Nanobody edits against ferrous iron transport protein B

An aspartate sits where a loop meets a nonpolar strand in the site studied here, on ferrous iron transport protein B from Bacillota. The binder was a 125-residue nanobody. All structures and binding effects are computed estimates, and only experiments could confirm them.

Target sequence, possibly a single domain: MTINIALAGNPNSGKSTLFNALTGANQYVGNWPGVTVEKKTGRYKNDKDVFFTDLPGIYSLSPYTLEEVVSRDFLLNEHPDVIIDVVDASNVERNLYLATQLIEIGIPLILALNMIDVVEKNGDTIDTKKN

Starting nanobody: QVQLQESGGGLVQPGGSLRLSCAASGLTTVLLIMGWFRQAPGKEREFVAMISMSSGRTDYADSVKGRFTISRDNGKNTVYLQMDSLKPEDTAVYYCAARELRIVNGEIRVTPISWGQGTQVTVSS

Predicted complex (target, then binder):
Amino acid sequence: MTINIALAGNPNSGKSTLFNALTGANQYVGNWPGVTVEKKTGRYKNDKDVFFTDLPGIYSLSPYTLEEVVSRDFLLNEHPDVIIDVVDASNVERNLYLATQLIEIGIPLILALNMIDVVEKNGDTIDTKKN
Amino acid sequence: QVQLQESGGGLVQPGGSLRLSCAASGLTTVLLIMGWFRQAPGKEREFVAMISMSSGRTDYADSVKGRFTISRDNGKNTVYLQMDSLKPEDTAVYYCAARELRIVNGEIRVTPISWGQGTQVTVSS
Repeated sequence: MTINIALAGNPNSGKSTLFNALTGANQYVGNWPGVTVEKKTGRYKNDKDVFFTDLPGIYSLSPYTLEEVVSRDFLLNEHPDVIIDVVDASNVERNLYLATQLIEIGIPLILALNMIDVVEKNGDTIDTKKN
Repeated sequence: QVQLQESGGGLVQPGGSLRLSCAASGLTTVLLIMGWFRQAPGKEREFVAMISMSSGRTDYADSVKGRFTISRDNGKNTVYLQMDSLKPEDTAVYYCAARELRIVNGEIRVTPISWGQGTQVTVSS
């Protein structure tokens, strides 16, 4: 039973740091289908049946940049089991635009603020932990 | 922890049908997948079917393909197993199973399988 998790977030949100922490050395790098944009996938270091896709850093799901197009197409066509939206606490307001568009996809959404808080969006609950 | 409650088991003749239900409750996290396993006496618990709670993606054991159908109730944390063309070999305790995404000490964790209590399915003349 394979579980597929997408990591989303703005550029420089700490998303790549989280991806590396979750996958360790179990990473695969290629290109998104039909384009030369780097695609990173990795196996969860603690479970062989769990996989992460590290989406390109984006500010929206609008189809203006190639990164936005491949990210949007992946979410709509591959339909991962959950999206983790990685948020730098210093840029929460900018990420809210992306978060609202991610919610519209209909895939469960978790906000990971500074990697210390995660909130299930389907219950309309956001919990942050400052330190 | 998620709590799983199965129902719908019973005695049925070969070629008959049953519909199992499993309701998940006590959730404080994201429910990723639900499914069914079964265990006959003296045998190991074996995979039967699974469904993604977000995408509806399904998978089946080869022994049940074409006879069993897993489904979910949209907007509820409930899954169903429709079992058609039942055979004596399908006799087992059927366990509901689930996996969650949780936060433990600020870390993201996909949980080990959570199990229900099981419901007996008996296929005999």

Residues are numbered sequentially along each chain, without an antibody numbering scheme, and belong to the nanobody unless marked as the target's. At the start, CDR2 made polar contacts with that aspartate, target D81, while CDR1 and CDR3 covered nonpolar residues, including target I3, V82, I84 and I110. Each mutant was made from, and compared with, the best design so far, called the baseline.

1. I108R in CDR3 sent computed binding down sharply. I108 had rested against target I84 and V118, and the mutant could not be placed reliably. A long, charged side chain probably suited this nonpolar surface poorly.

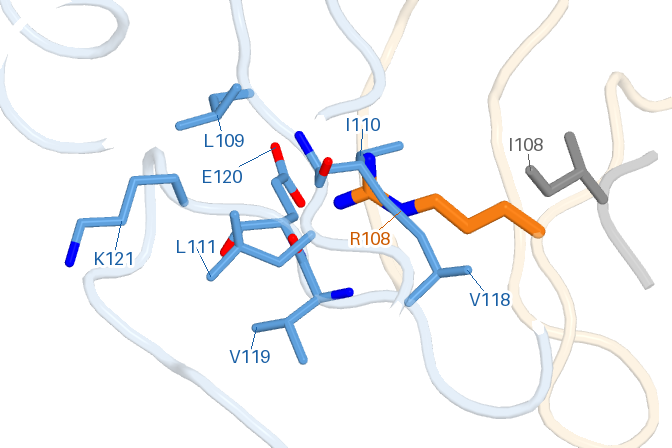
I108R laid onto the baseline's pose near target I110, V118 and E120, with the old side chain gray, the new one orange and target residues blue. Only one of the repeated predictions is pictured each time, with dashes for its possible hydrogen bonds; the discussion ignores those that don't recur across predictions.

2. With T29L in CDR1 and R109Y in CDR3, computed binding went up, and both edits entered the baseline. T29 had only grazed target E120, whereas leucine lay against target I110. Position 109 skimmed target Y44 before and after. The added hydrophobic contact was the likelier cause, although neither edit was tested alone.

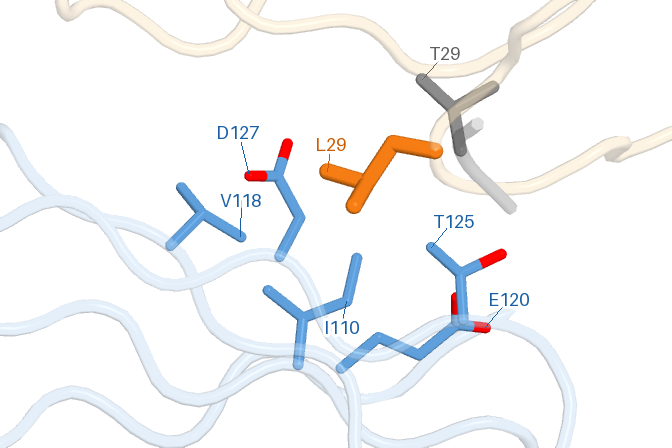
T29L near target I110, V118 and E120.

3. R57A in CDR2 and V110F in CDR3 produced a large fall in computed binding. R57 had formed a salt bridge with target D81 and a hydrogen bond to the backbone of target T2. V110 had nestled against target Y44 and V50, with a backbone hydrogen bond to the former. No dependable complex emerged, so lost polar bonds and crowding by phenylalanine both remained possible causes.

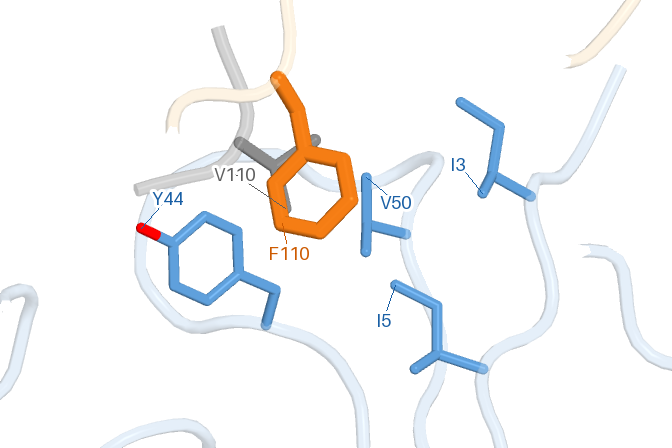
V110F among target I3, I5, Y44 and V50.

4. Computed binding went down with S54N in CDR2. Serine had touched target D81 and P108 and hydrogen-bonded to the D81 backbone. Asparagine bonded to the backbone of target P80 instead and also reached target I107. The extra contact brought no benefit, perhaps because this spot suited a smaller residue.

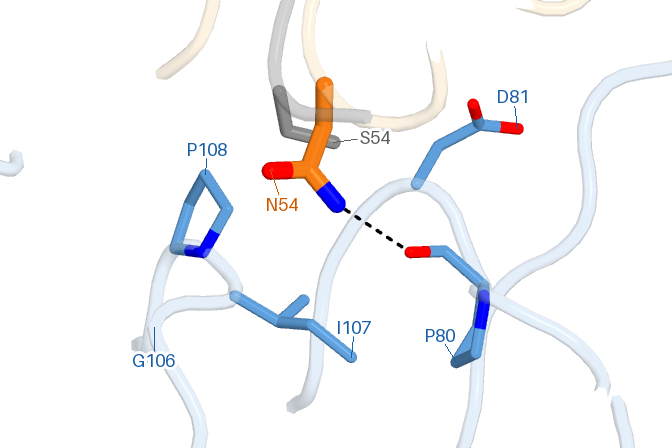
S54N beside target P80, D81, I107 and P108.

5. L29F lowered computed binding. Leucine had leaned on target I110, but phenylalanine found no lasting contact. Hydrophobicity alone was evidently insufficient, and the rigid ring may have fitted less readily than the branched chain.

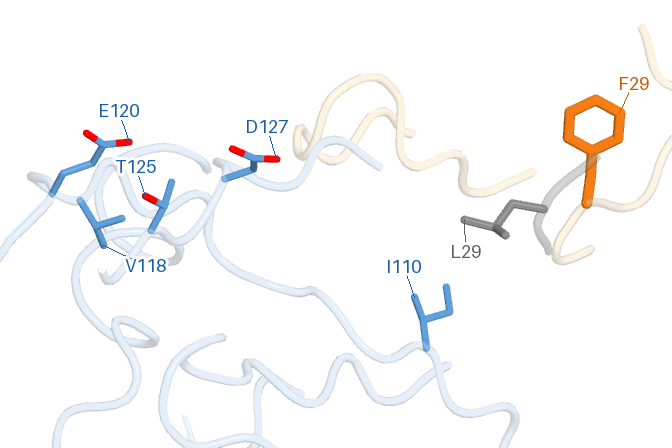
L29F near target I110, V118 and E120.

6. S54A, together with I103L and Y109R in CDR3, left computed binding about level, and the baseline was retained. Alanine stayed against target D81 and P108 without serine's hydrogen bond, L103 still met target V118, and R109 only brushed target Y44 and N46. V30 gained contact with target P108, while I108 lost target L22. Unless these effects cancelled, neither the serine hydroxyl nor the tyrosine was essential.

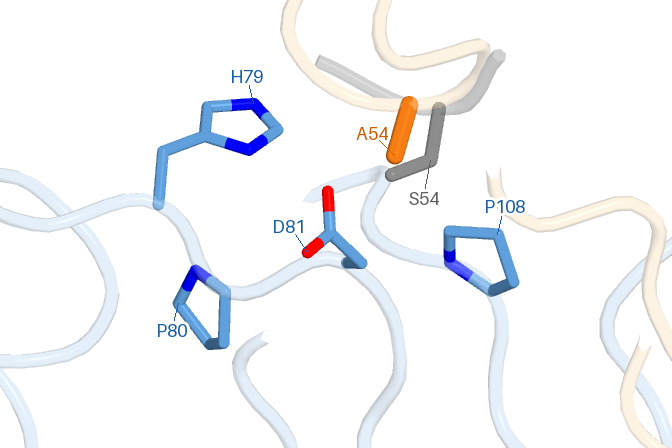
S54A beside target H79, P80, D81 and P108.

7. The combination of L29N, S55D in CDR2 and I108V brought computed binding down. N29 lost the contact with target I110, and D55 put a negative charge close to target D81. V108 kept target L22 and I84 and added target L18. The pose shifted, bringing L101 against target I5 and I84 and moving S54 off target P108. Charge repulsion and the missing leucine were plausible causes, but could not be separated.

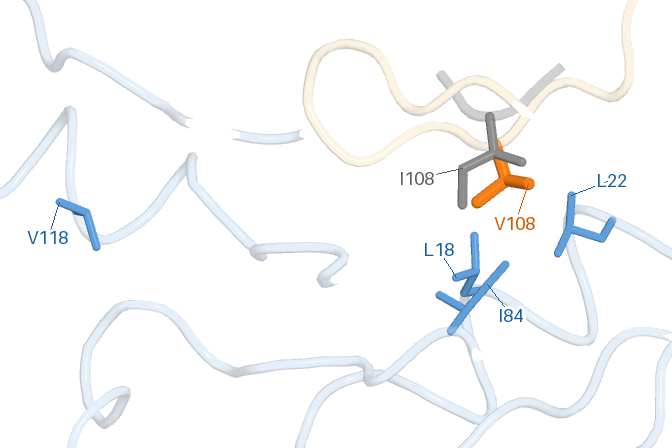
I108V among target L18, L22, I84 and V118.

8. S52H in CDR2 raised computed binding and was carried forward. Histidine preserved serine's hydrogen bond to target D81 and also laid its ring against that residue. R57 gave up its bonds to target D81 and T2 and turned to the backbone of target E78 and H79, while framework F47 gained contact with target M1. The benefit may have come from the ring, the rearrangement or both.

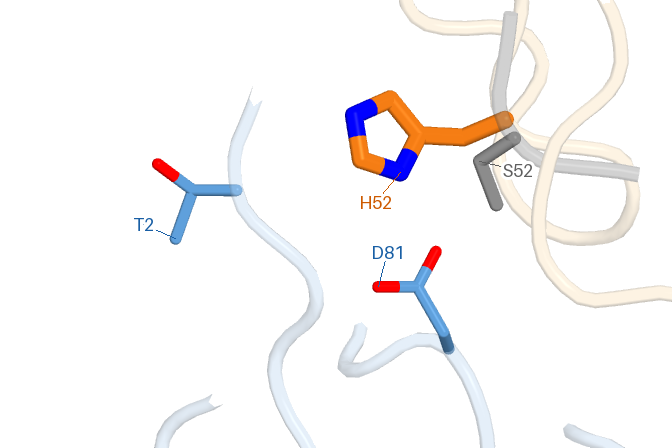
S52H beside target T2 and D81.

9. H52R with I103L made computed binding go down. Arginine formed a salt bridge with target D81 and bonded to the backbone of target T2, but F47 left target M1 and R57 lost its bond to target H79. I103 had contacted target V118 and K129, whereas leucine merely grazed V118. The new salt bridge apparently did not offset these losses.

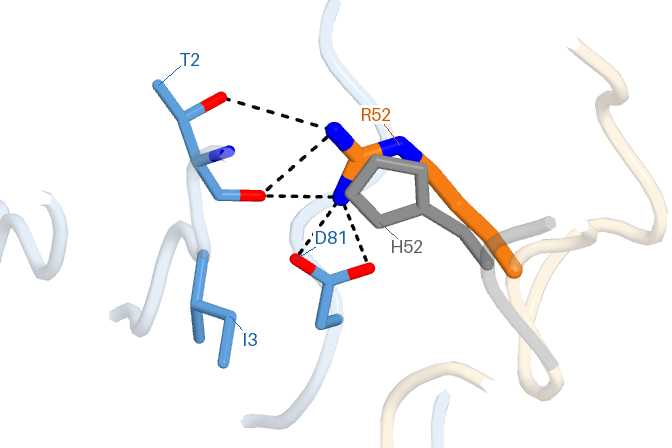
H52R near target T2, I3 and D81.

10. Computed binding dropped steeply with G106D and V110R, both in CDR3, and the mutant's position became uncertain. G106 had scarcely reached target N131, whereas V110 had sat against target Y44 and V50. Forcing a large, charged residue into the valine's place seemed the likelier problem.

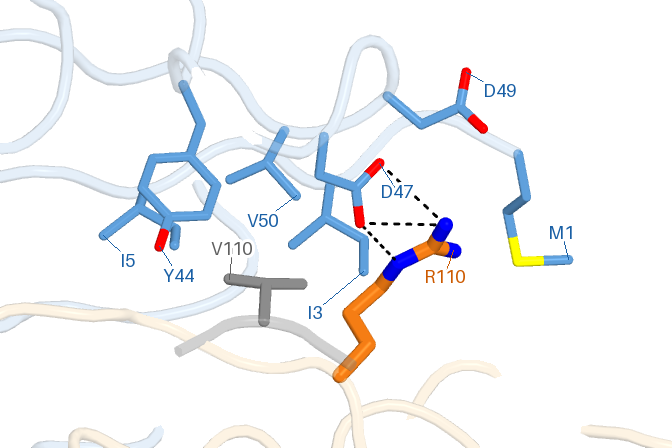
V110R among target I3, Y44, D47 and V50.

11. H52Y, S54V and the CDR3 edit V104N took computed binding far down. H52 had bonded to target D81, S54 had bonded to target H79 and touched target P108, and V104 had lacked a stable partner. With no credible pose to inspect, crowding around the aspartate was only a conjecture.

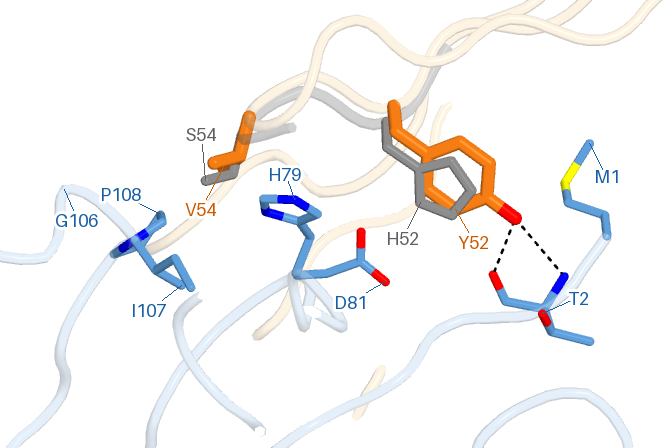
H52Y and S54V near target H79, D81 and P108.

12. For L32R in CDR1 with S54H, computed binding fell greatly, and the complex could not be modelled with confidence. L32 had covered target I3 and V82, a poor setting for a charge. Histidine may also have been too bulky for serine's place between target H79 and P108.

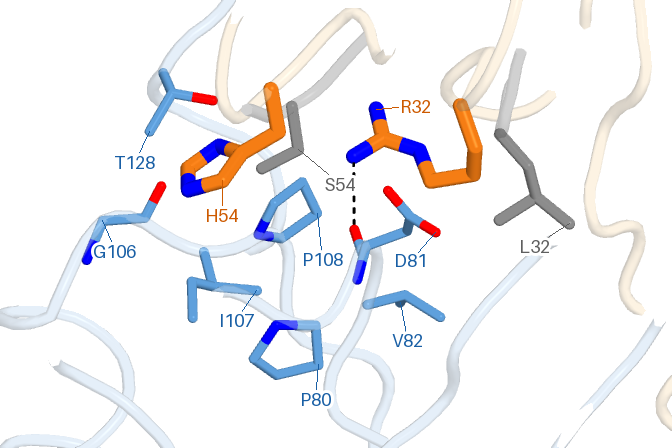
L32R and S54H near target D81, V82 and P108.

13. T28Q in CDR1, with G106D and I113Y in CDR3, moved computed binding up, and all three edits joined the baseline. The contacts did not explain the gain. Position 28 still had no steady partner, D106 and Y113 only brushed target N131 and M1, respectively, and L101 lost target I110. The tolerance of G106D here pointed to V110R as the main problem in mutant 10.

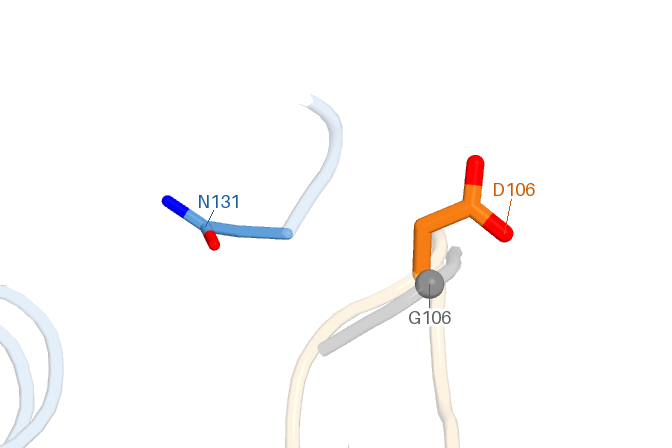
G106D beside target N131.

14. A large decrease in computed binding followed L32T, the CDR2 edit M50I and the CDR3 edit R99M. L32 had contacted target I3, D81 and V82, M50 had touched target M1, and R99 had lain along target I3 while pairing with target D47. No reliable pose remained. Threonine offered less nonpolar surface and methionine could not form the salt bridge, but no single edit could be blamed.

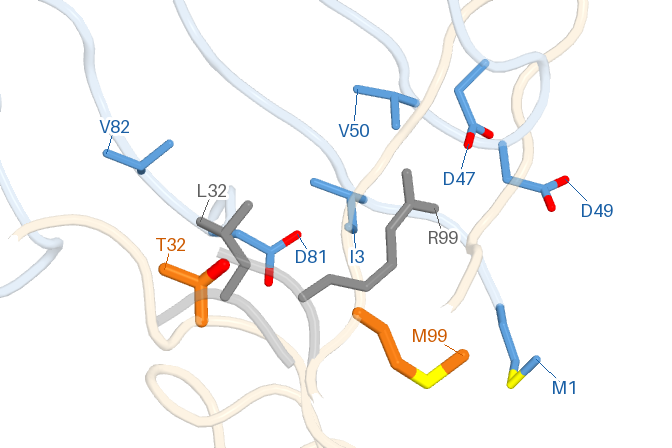
L32T and R99M laid onto the baseline's pose near target I3, D47, D81 and V82.

15. I33F in CDR1 and S54P drove computed binding steeply down, leaving the placement unresolved. I33 had rested on target I3, where a ring may have lacked room. Proline removed the hydroxyl available to target H79 and could also have distorted CDR2.

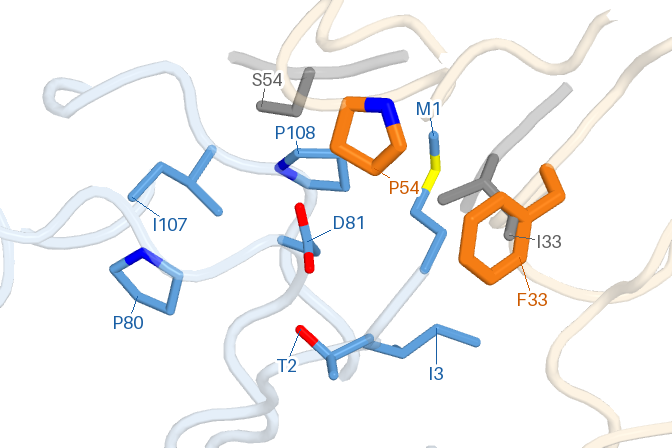
I33F and S54P near target I3, D81 and P108.

16. With R99Y and D106N, computed binding went down by a wide margin. Tyrosine still touched target I3, but replaced the salt bridge to target D47 with a hydrogen bond. N106 bonded to the backbone of target N114. In CDR1, I33 gained target M1, but L29 and V30 lost target I110 and P108, respectively. The missing charge pair and the loosened CDR1 could each have contributed.

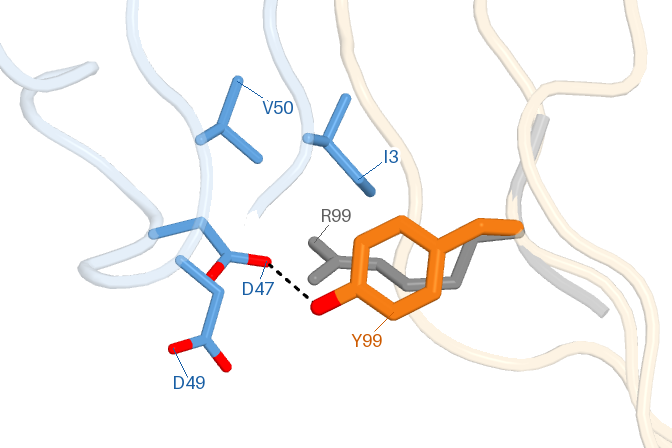
R99Y near target I3, D47, D49 and V50.

17. L29M, with S54D and D59N in CDR2, reduced computed binding. The contacts gave no clear reason: M29 kept target I110, D54 kept target H79 and P108, N59 still grazed target M1, and L101 regained target I110. One possibility was that aspartate was unwelcome so near target D81.

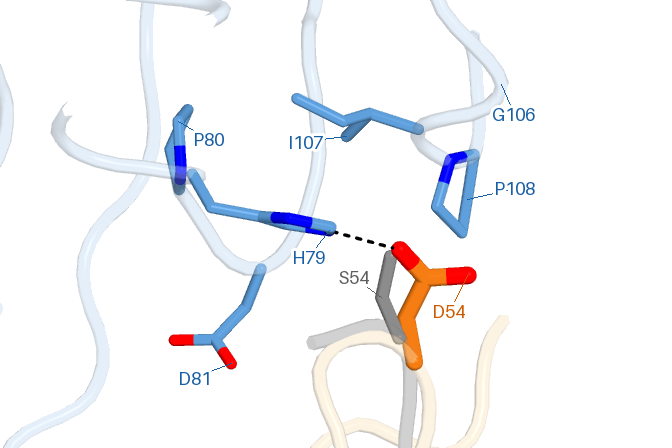
S54D beside target H79, D81 and P108.

18. L29F, L32Y and Y113W caused computed binding to fall heavily, with no trustworthy pose. All three enlarged side chains, at positions facing target I110, the target I3 and V82 patch, and target M1, respectively. L29F had already been unfavorable alone, and tyrosine may have overfilled the space at position 32.

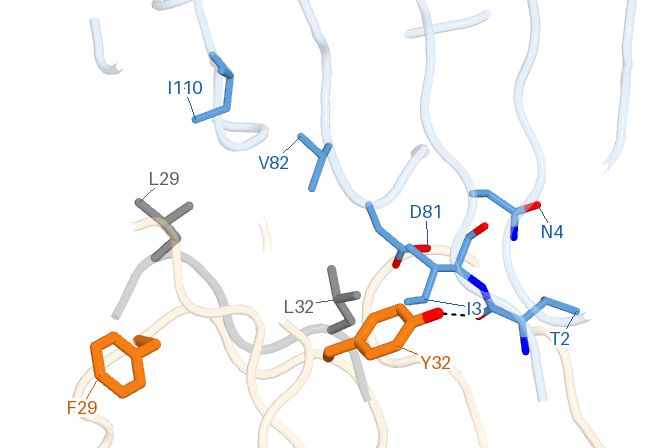
L29F and L32Y near target I3, D81, V82 and I110.

The best design overall was mutant 13, which carried T28Q, T29L, S52H, G106D, R109Y and I113Y. Its computed binding was far above that of the start, and its interface was predicted with confidence.

Final nanobody: QVQLQESGGGLVQPGGSLRLSCAASGLQLVLLIMGWFRQAPGKEREFVAMIHMSSGRTDYADSVKGRFTISRDNGKNTVYLQMDSLKPEDTAVYYCAARELRIVNDEIYVTPYSWGQGTQVTVSS

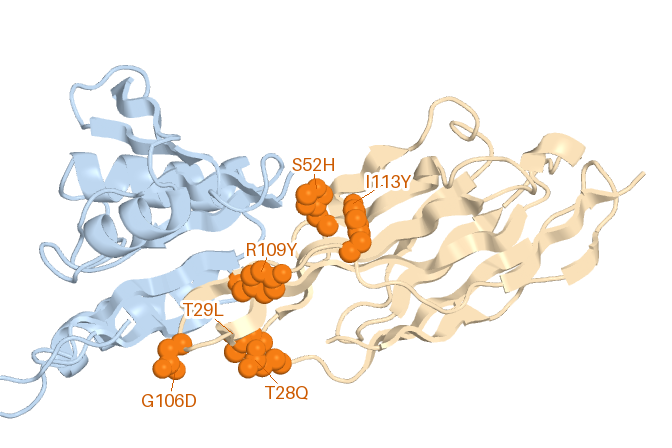
The final complex, with the target pale blue, the nanobody pale orange and side chains that differ from the start shown as orange spheres.

The predictions favored medium-sized aliphatic side chains over the target's nonpolar surface: L29 on target I110, V30 on target V82 and P108, L32 and I33 on target I3, I108 on target L18, L22 and I84, and V110 on target Y44 and V50. F47 and M50 covered target M1. Among polar contacts, they favored histidine at position 52 against target D81, a small residue at position 54, R57 bonded to the backbone of target E78 and H79, and R99 paired with target D47.

The predictions disfavored arginine at positions 32, 108 and 110, aromatic rings at positions 29, 32, 33 and 110, acidic residues beside target D81, and loss of the charge at position 99. Of these, only I108R and L29F were tested alone, so the other cautions rested on mutants with several edits.